# Strand and helix contacts in a minibinder for a DUF2786 protein

The target was a DUF2786 domain-containing protein from Flavobacteriales.

Target sequence: MNNEIKDKISKVLELVNQGVDGEKDAAKNALNRLMKKYNLSDEDLANIKMKHYFFKYKTNLDMMLFQQILSYFFPGQNFRVVRYTAAKKELRIELEYLDWVTLDSAYEYFRRHAAKQFSDFCLPHIKRCRTTKTKNAKRAELQDAFFTKYVIASKIYHPDQVTERRYSDMSNKEIEALNKRAAILGNVEGGQYHTQVAKETLKIGI

Starting minibinder: MKIRSSAEIEPDGTESATVEATDDEGRIILSAYFDKEPDDDYAYMSFSFNYDKREYDVDLFRELFRRFFNLVDELLRRRR

Structure prediction before any mutation:
């Protein structure tokens, strides 16, 4: 079935779900006729709602954020992704439209915000390195630590996915590494993607 | 909880990598898979988030995907 036919059926499905009265009934009849014409099952119909969407990436940090955001909004699911490796750096994923809206909005916001935070807090320490070897090593170290700090600060995880560690459970080497990273990353701000709550409560209380 | 990884190149040139996190019962809770057949200009990846009420932490998630993308980048670089 070609893309033109898929698009037509997808538009009819939208009217079935969102149409009113006579429009909805007409859409249902059109859908039934198209299903018979093209020998479509209910499974075929579910797959027609899925479209290919593309997400640009520049760094492993971008791809790690993509996977974290994907798992945050769609827990317990499996995803098939095509990574273009030749001319352009894109990820292709198959999603329903509303899932794409959710993922695209979040990824675009966090990717840009994270890049700014990394630039503000991590780049000065990378630029202090004197050789390409030490710069690359420092960049890799800071990107890794930054990802964890940023994800936690941004609240793009489920609450039971963060384990607090006591100093008594850590070696002296682990404590030293923790303190070093806290000096660099301690003021990293997370993204503020979620809407504010309780405005109506405050209005009533005034 | 354990992270395991593997990568191989088959005789026909197909490159593959797998990274899996398993719980103490051996159940796979997070996984990533990569393959690329020779002469393709793209690679296939899949990601499985098979947790429900089971705990994992952000550090486990980070380590799994760091290992995965490092293996993928090494495999893609070998063809040059």
């Amino acid at each position: 079935m070609n893309n033109e036919i898929k698009d037509k059926i997808s538009k009819v499905l939208e009217l079935v779900n969102q149409g009113v009265d006579g429009e909805k009934d007409a859409a249902k009849n059109a859908l039934n006729r198209l299903m018979k014409k093209y020998n479509l099952s209910d499974e075929d119909l579910a797959n027609i709602k899925m479209k290919h969407y593309f997400f640009k990436y520049k760094t492993n940090l971008d791809m790690m954020l993509f996977q974290q955001i994907l798992s945050y909004f769609f827990p317990g699911q499996n995803f098939r992704v095509v990574r273009y490796t030749a001319a352009k750096k894109e990820l292709r994923i198959e999603l329903e439209y509303l899932d794409w809206v959710t993922l695209d909005s979040a990824y675009e916001y966090f990717r840009r915000h994270a890049a700014k935070q990394f630039s503000d807090f991590c780049l000065p320490h990378i630029k202090r390195c004197r050789t390409t070897k030490t710069k690359n090593a420092k960049r890799a170290e800071l990107q890794d630590a930054f990802f964890t700090k940023y994800v936690i600060a941004s609240k793009i995880y489920h609450p039971d996915q963060v384990t607090e560690r006591r100093y008594s459970d850590m070696s002296n080497k682990e404590i030293e590494a923790l303190n070093k990273r806290a000096a660099i990353l301690g003021n990293v701000e997370g993204g503020q993607y979620h809407t504010q709550v309780a405005k109506e409560t405050l209005k009533i209380g005034i | 909880m354990k992270i395991r990884s593997s990568a191989e190149i088959e005789p026909d040139g197909t490159e593959s990598a797998t990274v899996e996190a398993t719980d103490d019962e051996g159940r796979i809770i997070l996984s990533a898979y990569f393959d690329k057949e020779p002469d393709d200009d793209y690679a296939y990846m899949s990601f499985s988030f098979n947790y429900d009420k089971r705990e994992y932490d952000v550090d486990l998630f980070r380590e799994l995907f760091r290992r995965f993308f490092n293996l993928v980048d090494e495999l893609l670089r070998r063809r040059r």

All structures and binding outcomes here were computed, with no experimental measurement behind them.

## The pairing strand and the loop beyond it

The first candidate carried F47L+V58I. F47, on the binder's fourth strand, paired its backbone with the target's F79 and rested against Q67 and V81. V58, in the binder's helix, touched the target's T148, V151 and Y157 and shared a backbone hydrogen bond with Q161. In predicted binding, the mutations made the binder far inferior to the starting sequence, which remained the working design. The complex could not be modelled reliably, so contacts offered no explanation.

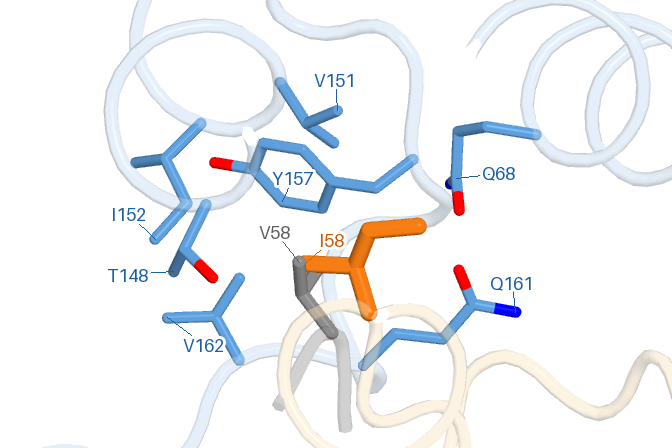
V58I overlaid on the earlier pose near target T148, V151 and Y157, with the old side chain gray, the new one orange and target residues blue. The close-ups each come from a single predicted structure, whose polar contacts are dashed; the description keeps to bonds found in a majority of the models.

F47K+N50H changed the same phenylalanine, along with a loop residue that grazed the target's N78. Carrying both, the binder formed a much weaker computed interaction, and the pair was dropped. No dependable binding mode emerged. A charged lysine plausibly suited the nonpolar surface at target V81 poorly, although its effect was not isolated.

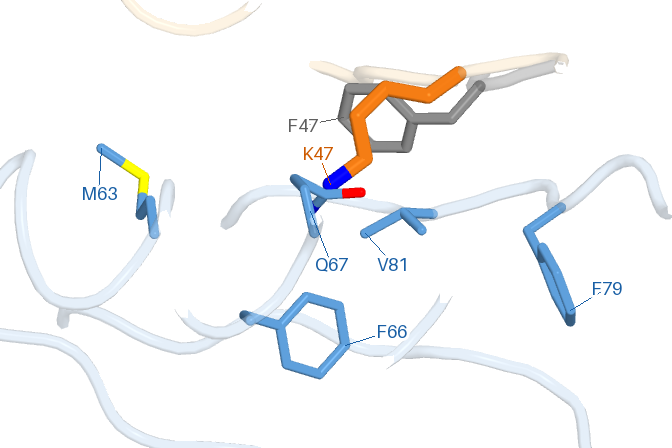
F47K overlaid on the earlier pose, beside target F66, Q67, F79 and V81.

Y56L+F61M replaced two aromatic residues. In the loop, Y56 had lain against the target's Q161 and hydrogen-bonded to it, while F61 in the helix had covered target Q67, Q68 and S71. With these mutations, the binder was expected to bind far more tightly, and it became the working design. L56 bonded to Q161 through its backbone, and M61 made only light contact. Elsewhere, binder D41 gained backbone hydrogen bonds with target T85, and F47 reached target L70, though a few other contacts lapsed. The slimmer side chains may have let the whole binder settle more favorably.

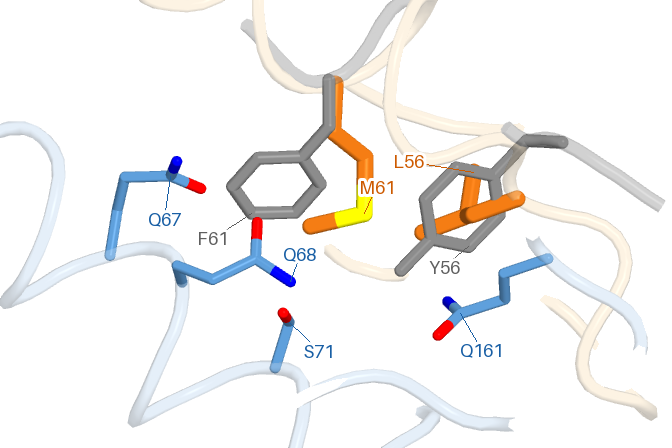
Y56L+F61M with target Q67, Q68, S71 and Q161.

Next came S46N+F47V+F69Y. S46 had skimmed the target's F79 and R80, F47 had nestled among target F66, Q67, L70 and V81, and helix residue F69 had met target M63 and M64. The mutant's predicted binding was greatly diminished, and it was set aside. Its placement was uncertain, but valine may have been too short to fill the space left by F47.

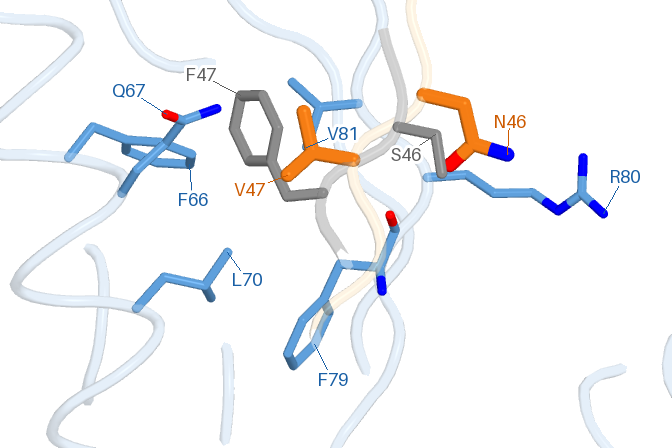
S46N+F47V with target F66, L70, F79, R80 and V81.

V58G+V72A shortened two helix residues. V58 had leaned on the target's Y157 and Q161, whereas V72 scarcely reached target R83. This variant lost much of its predicted affinity and was not kept. G58 retained the backbone bond to Q161 but none of the side-chain packing, and A72 remained marginal. The lost packing and glycine's tendency to loosen a helix were likely causes.

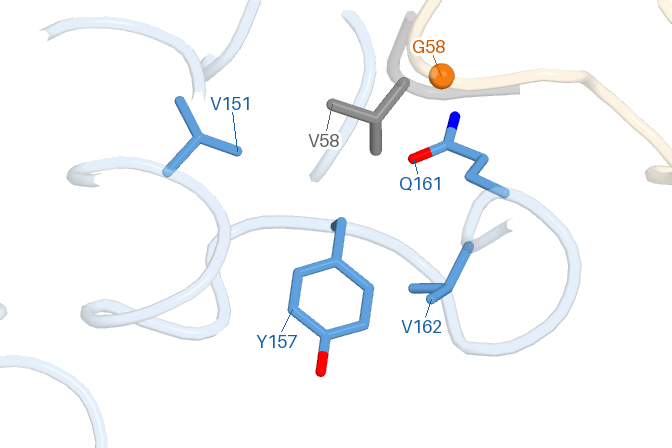
V58G with target V151, Y157, Q161 and V162.

S46W+D57H altered the strand serine near the target's R80 and a loop aspartate that hydrogen-bonded to target T163. In terms of modelled binding, the pair made the binder superior to the working design, and both were carried forward. W46 lay against R80, while H57 kept the T163 bonds and added contact with target Q161 and V162. Binder N50 also engaged target N78. An indole ring makes a good partner for arginine's flat guanidinium group, but either mutation could have supplied the gain.

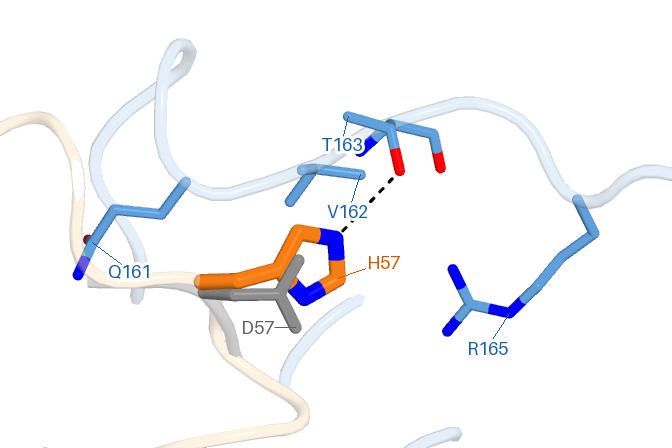
D57H with target Q161, V162, T163 and R165.

## Along the target's strand

In A43L+F69Y, the strand alanine had held the target's R83 through the backbone alone, and F69 had rested on target M63 and M64. With this pair, the computed interaction was weaker than that of the working design, which stayed in place. L43 added packing against R83, and Y69 hydrogen-bonded to target Q67, but the binder's loop lost backbone bonds to target N78. One possible cost was placing a hydroxyl beside the two methionines.

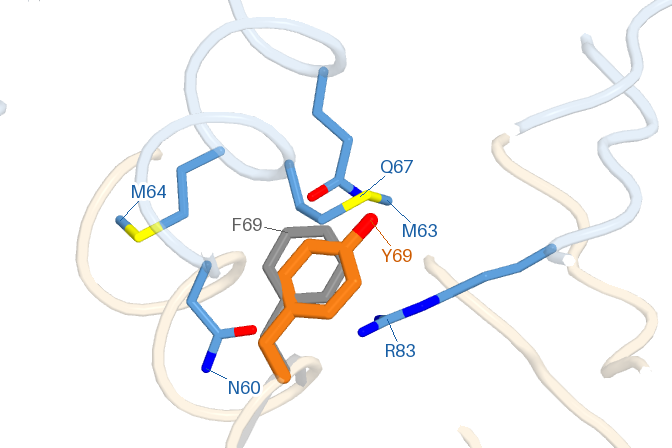
F69Y near target M63, M64 and Q67, with the old binder overlaid on the new pose.

D73Q+R79Y lay toward the end of the helix. D73 had formed a salt bridge with the target's R83 and a hydrogen bond with N60, while R79 only brushed target T85. The binder was now expected to bind far less tightly, and neither mutation was retained. Q73 lost both bonds, and Y79 found no lasting partner. Removing the charge that complemented R83 seemed the likelier cause.

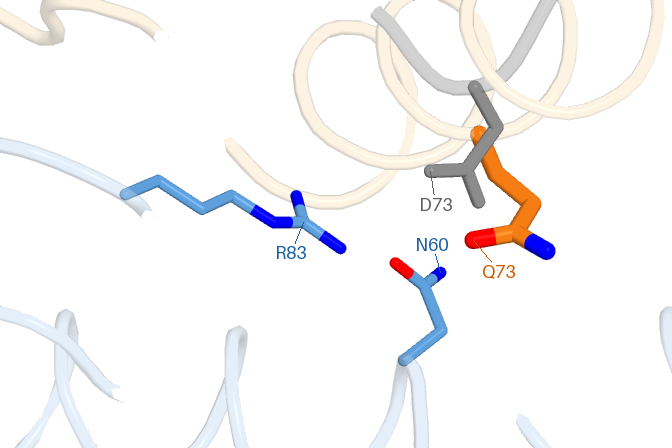
D73Q with target N60 and R83.

A43L+Y44T+F69Y revisited the positions facing target R83, M63 and M64, and also changed Y44, which had spanned the target's R80 and V82. Predicted binding of this mutant was sharply diminished, leaving the working design unchanged. L43 and Y69 made the same contacts as before, but T44 no longer reached V82. Since the loss exceeded that from A43L+F69Y alone, the broad ring of Y44 probably mattered.

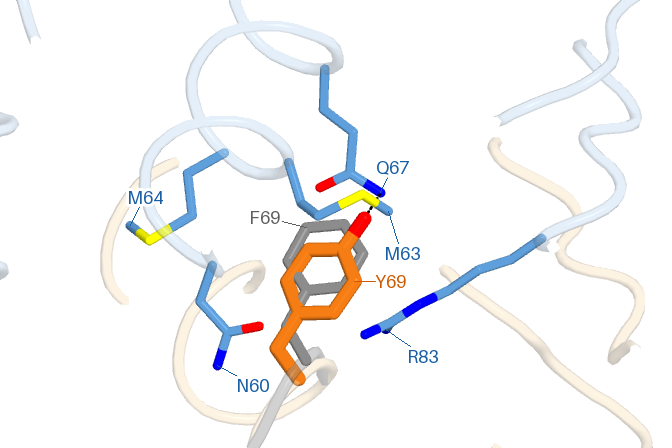
F69Y with target N60, M63, M64, Q67 and R83.

W46Y+S48G+K53D ran from the strand into the loop. W46 had covered the target's R80, S48 had lightly met target Q77 and N78, and K53 had rested on target G76. The variant suffered a large loss of predicted affinity and was discarded. No trustworthy complex was available to explain this, though glycine may have made the pairing strand too flexible.

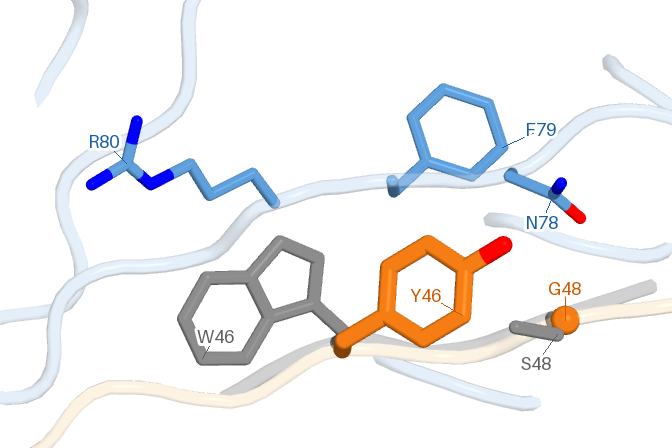
W46Y+S48G overlaid on the earlier pose, beside target N78, F79 and R80.

M45Y+R54K changed a methionine that paired with the backbone of target V81 and fitted among M63, V81 and R83, plus a loop arginine just within reach of target D160. For target binding, this candidate was predicted to be far inferior, and it went no further. Its position on the target was unresolved. A rigid tyrosine might not have fitted where methionine could bend.

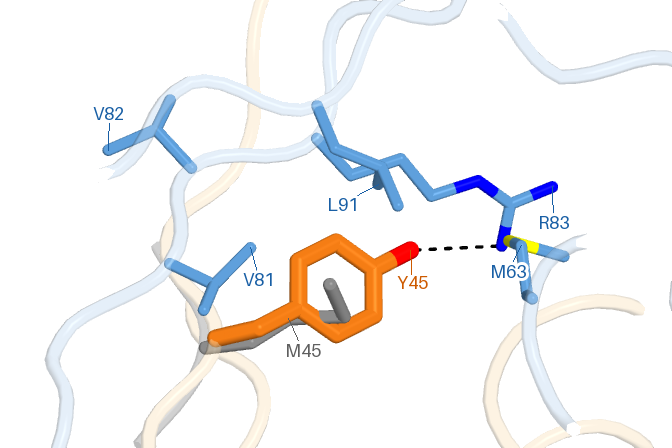
M45Y with target M63, V81, R83 and L91.

## The helix face and the neighboring strand

R62H+F65L altered the middle of the helix. R62 had formed a salt bridge with the target's D144, touched F147 and hydrogen-bonded to T148, while F65 had lain on target M64 and Q67. Carrying these mutations, the binder formed a weaker modelled interaction, so the working design stood. H62 bonded to target Q68 and T148, and L65 kept the phenylalanine's partners. The new contacts apparently failed to offset the lost salt bridge, the smaller side chain at 65, or both.

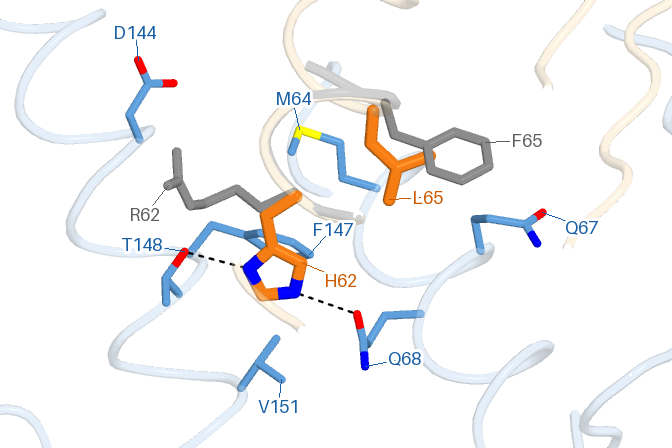
R62H+F65L with target M64, Q67, Q68, D144, F147 and T148.

D59N+F65Y neutralized an aspartate at the fringe of the target's T148 and added a hydroxyl to the ring over target M64 and Q67. With the pair, the binder was expected to bind much less tightly, and it was rejected. N59 remained peripheral. Y65 hydrogen-bonded to target S71 and the backbone of Q67, but binder D41 lost its bonds to target T85. Accommodating the hydroxyl may have shifted the binder at the expense of strand pairing.

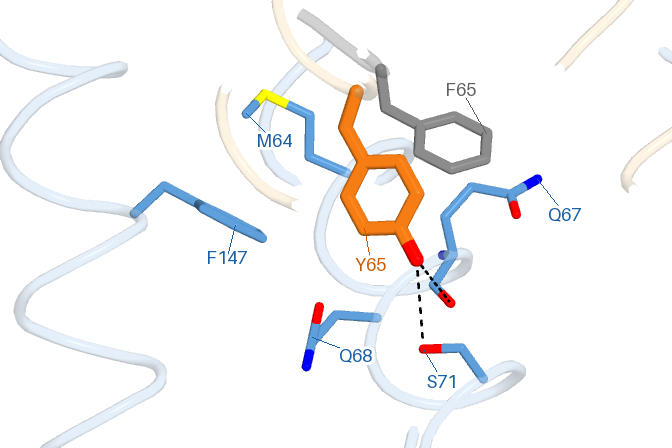
F65Y with target M64, Q67, Q68, S71 and F147.

A43L+D59E+R66S changed the alanine paired with target R83, the aspartate near target T148, and an arginine that had formed a salt bridge with target D144. The mutant's computed binding was enhanced, and it became the working design. L43 lay against R83, the longer E59 reached T148 with a hydrogen bond, and S66 hydrogen-bonded to D144 while touching target M64. The R66 salt bridge was perhaps dispensable because binder R62 still supplied one. No single mutation could be credited, and A43L had also appeared in weaker candidates, both containing F69Y.

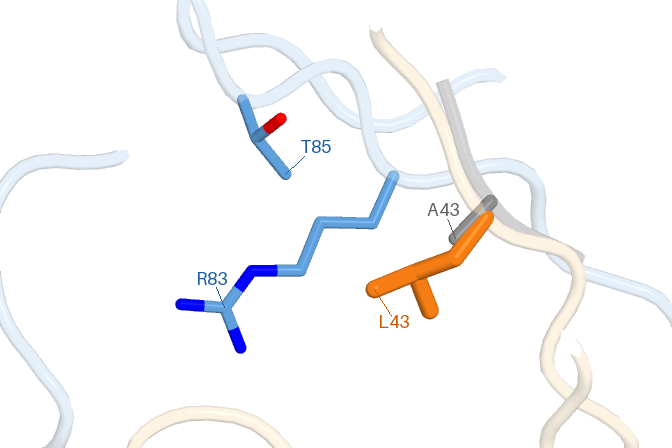
A43L with target R83 and T85.

Y44T+F47L+Y51H replaced three aromatic residues. Y44 had contacted the target's R80 and V82, F47 had sat against target Q67, L70 and V81, and loop residue Y51 had lacked a steady partner. The variant lost predicted affinity and was not adopted. T44 gave up V82, L47 kept only its backbone pairing with target F79, and H51 grazed target G76. Leucine at 47 thus allowed a modelled complex here, but the thinner packing along the strand probably weakened it.

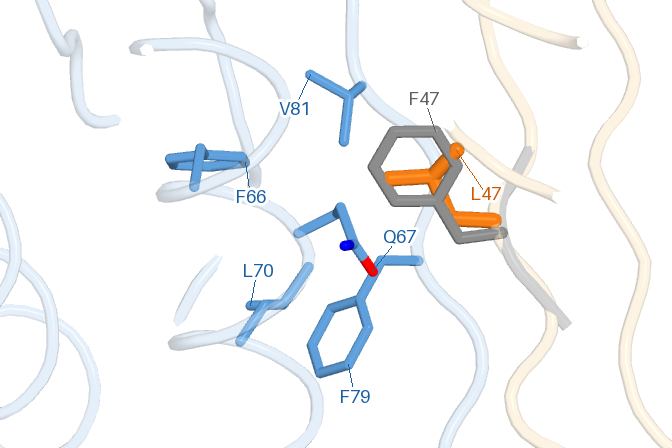
F47L with target F66, Q67, L70, F79 and V81.

## The interface as a whole

The best design combined A43L+S46W+Y56L+D57H+D59E+F61M+R66S. Its interface was modelled with confidence, and it was predicted to bind far better than the starting minibinder.

Final sequence: MKIRSSAEIEPDGTESATVEATDDEGRIILSAYFDKEPDDDYLYMWFSFNYDKRELHVELMRELFSRFFNLVDELLRRRR

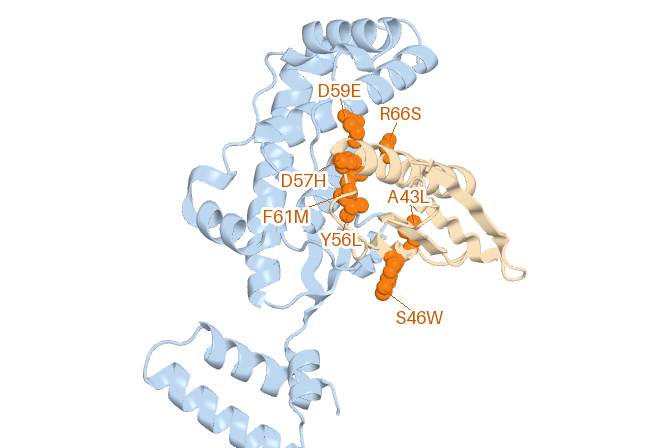
The final complex, with the target pale blue, the binder pale orange and side chains that differ from the start as orange spheres.

The predictions favored a binder strand paired with the target's backbone from F79 to T85 and furnished with large side chains: aromatic Y44 and F47, flexible M45 and, as parts of successful combinations, L43 and W46. On the binder's helix, they favored valine at 58 against target Y157, phenylalanines at 65 and 69 over the target's methionines, and complementary charges, with R62 facing target D144 and D73 facing target R83. Around the start of that helix, L56, H57, E59 and M61 each accompanied a predicted gain, though none was tested alone.

The predictions disfavored candidates that shrank binder Y44 or F47, put a charge at 47 or a ring at 45, introduced glycine at 48 or 58, placed tyrosine at 65 or 69, or removed the salt bridge of R62 or D73. Most of these mutations came in groups, so their individual costs remained inferences. Across them, an added side-chain hydrogen bond did not appear to repay lost backbone bonding, nonpolar packing or charge pairing.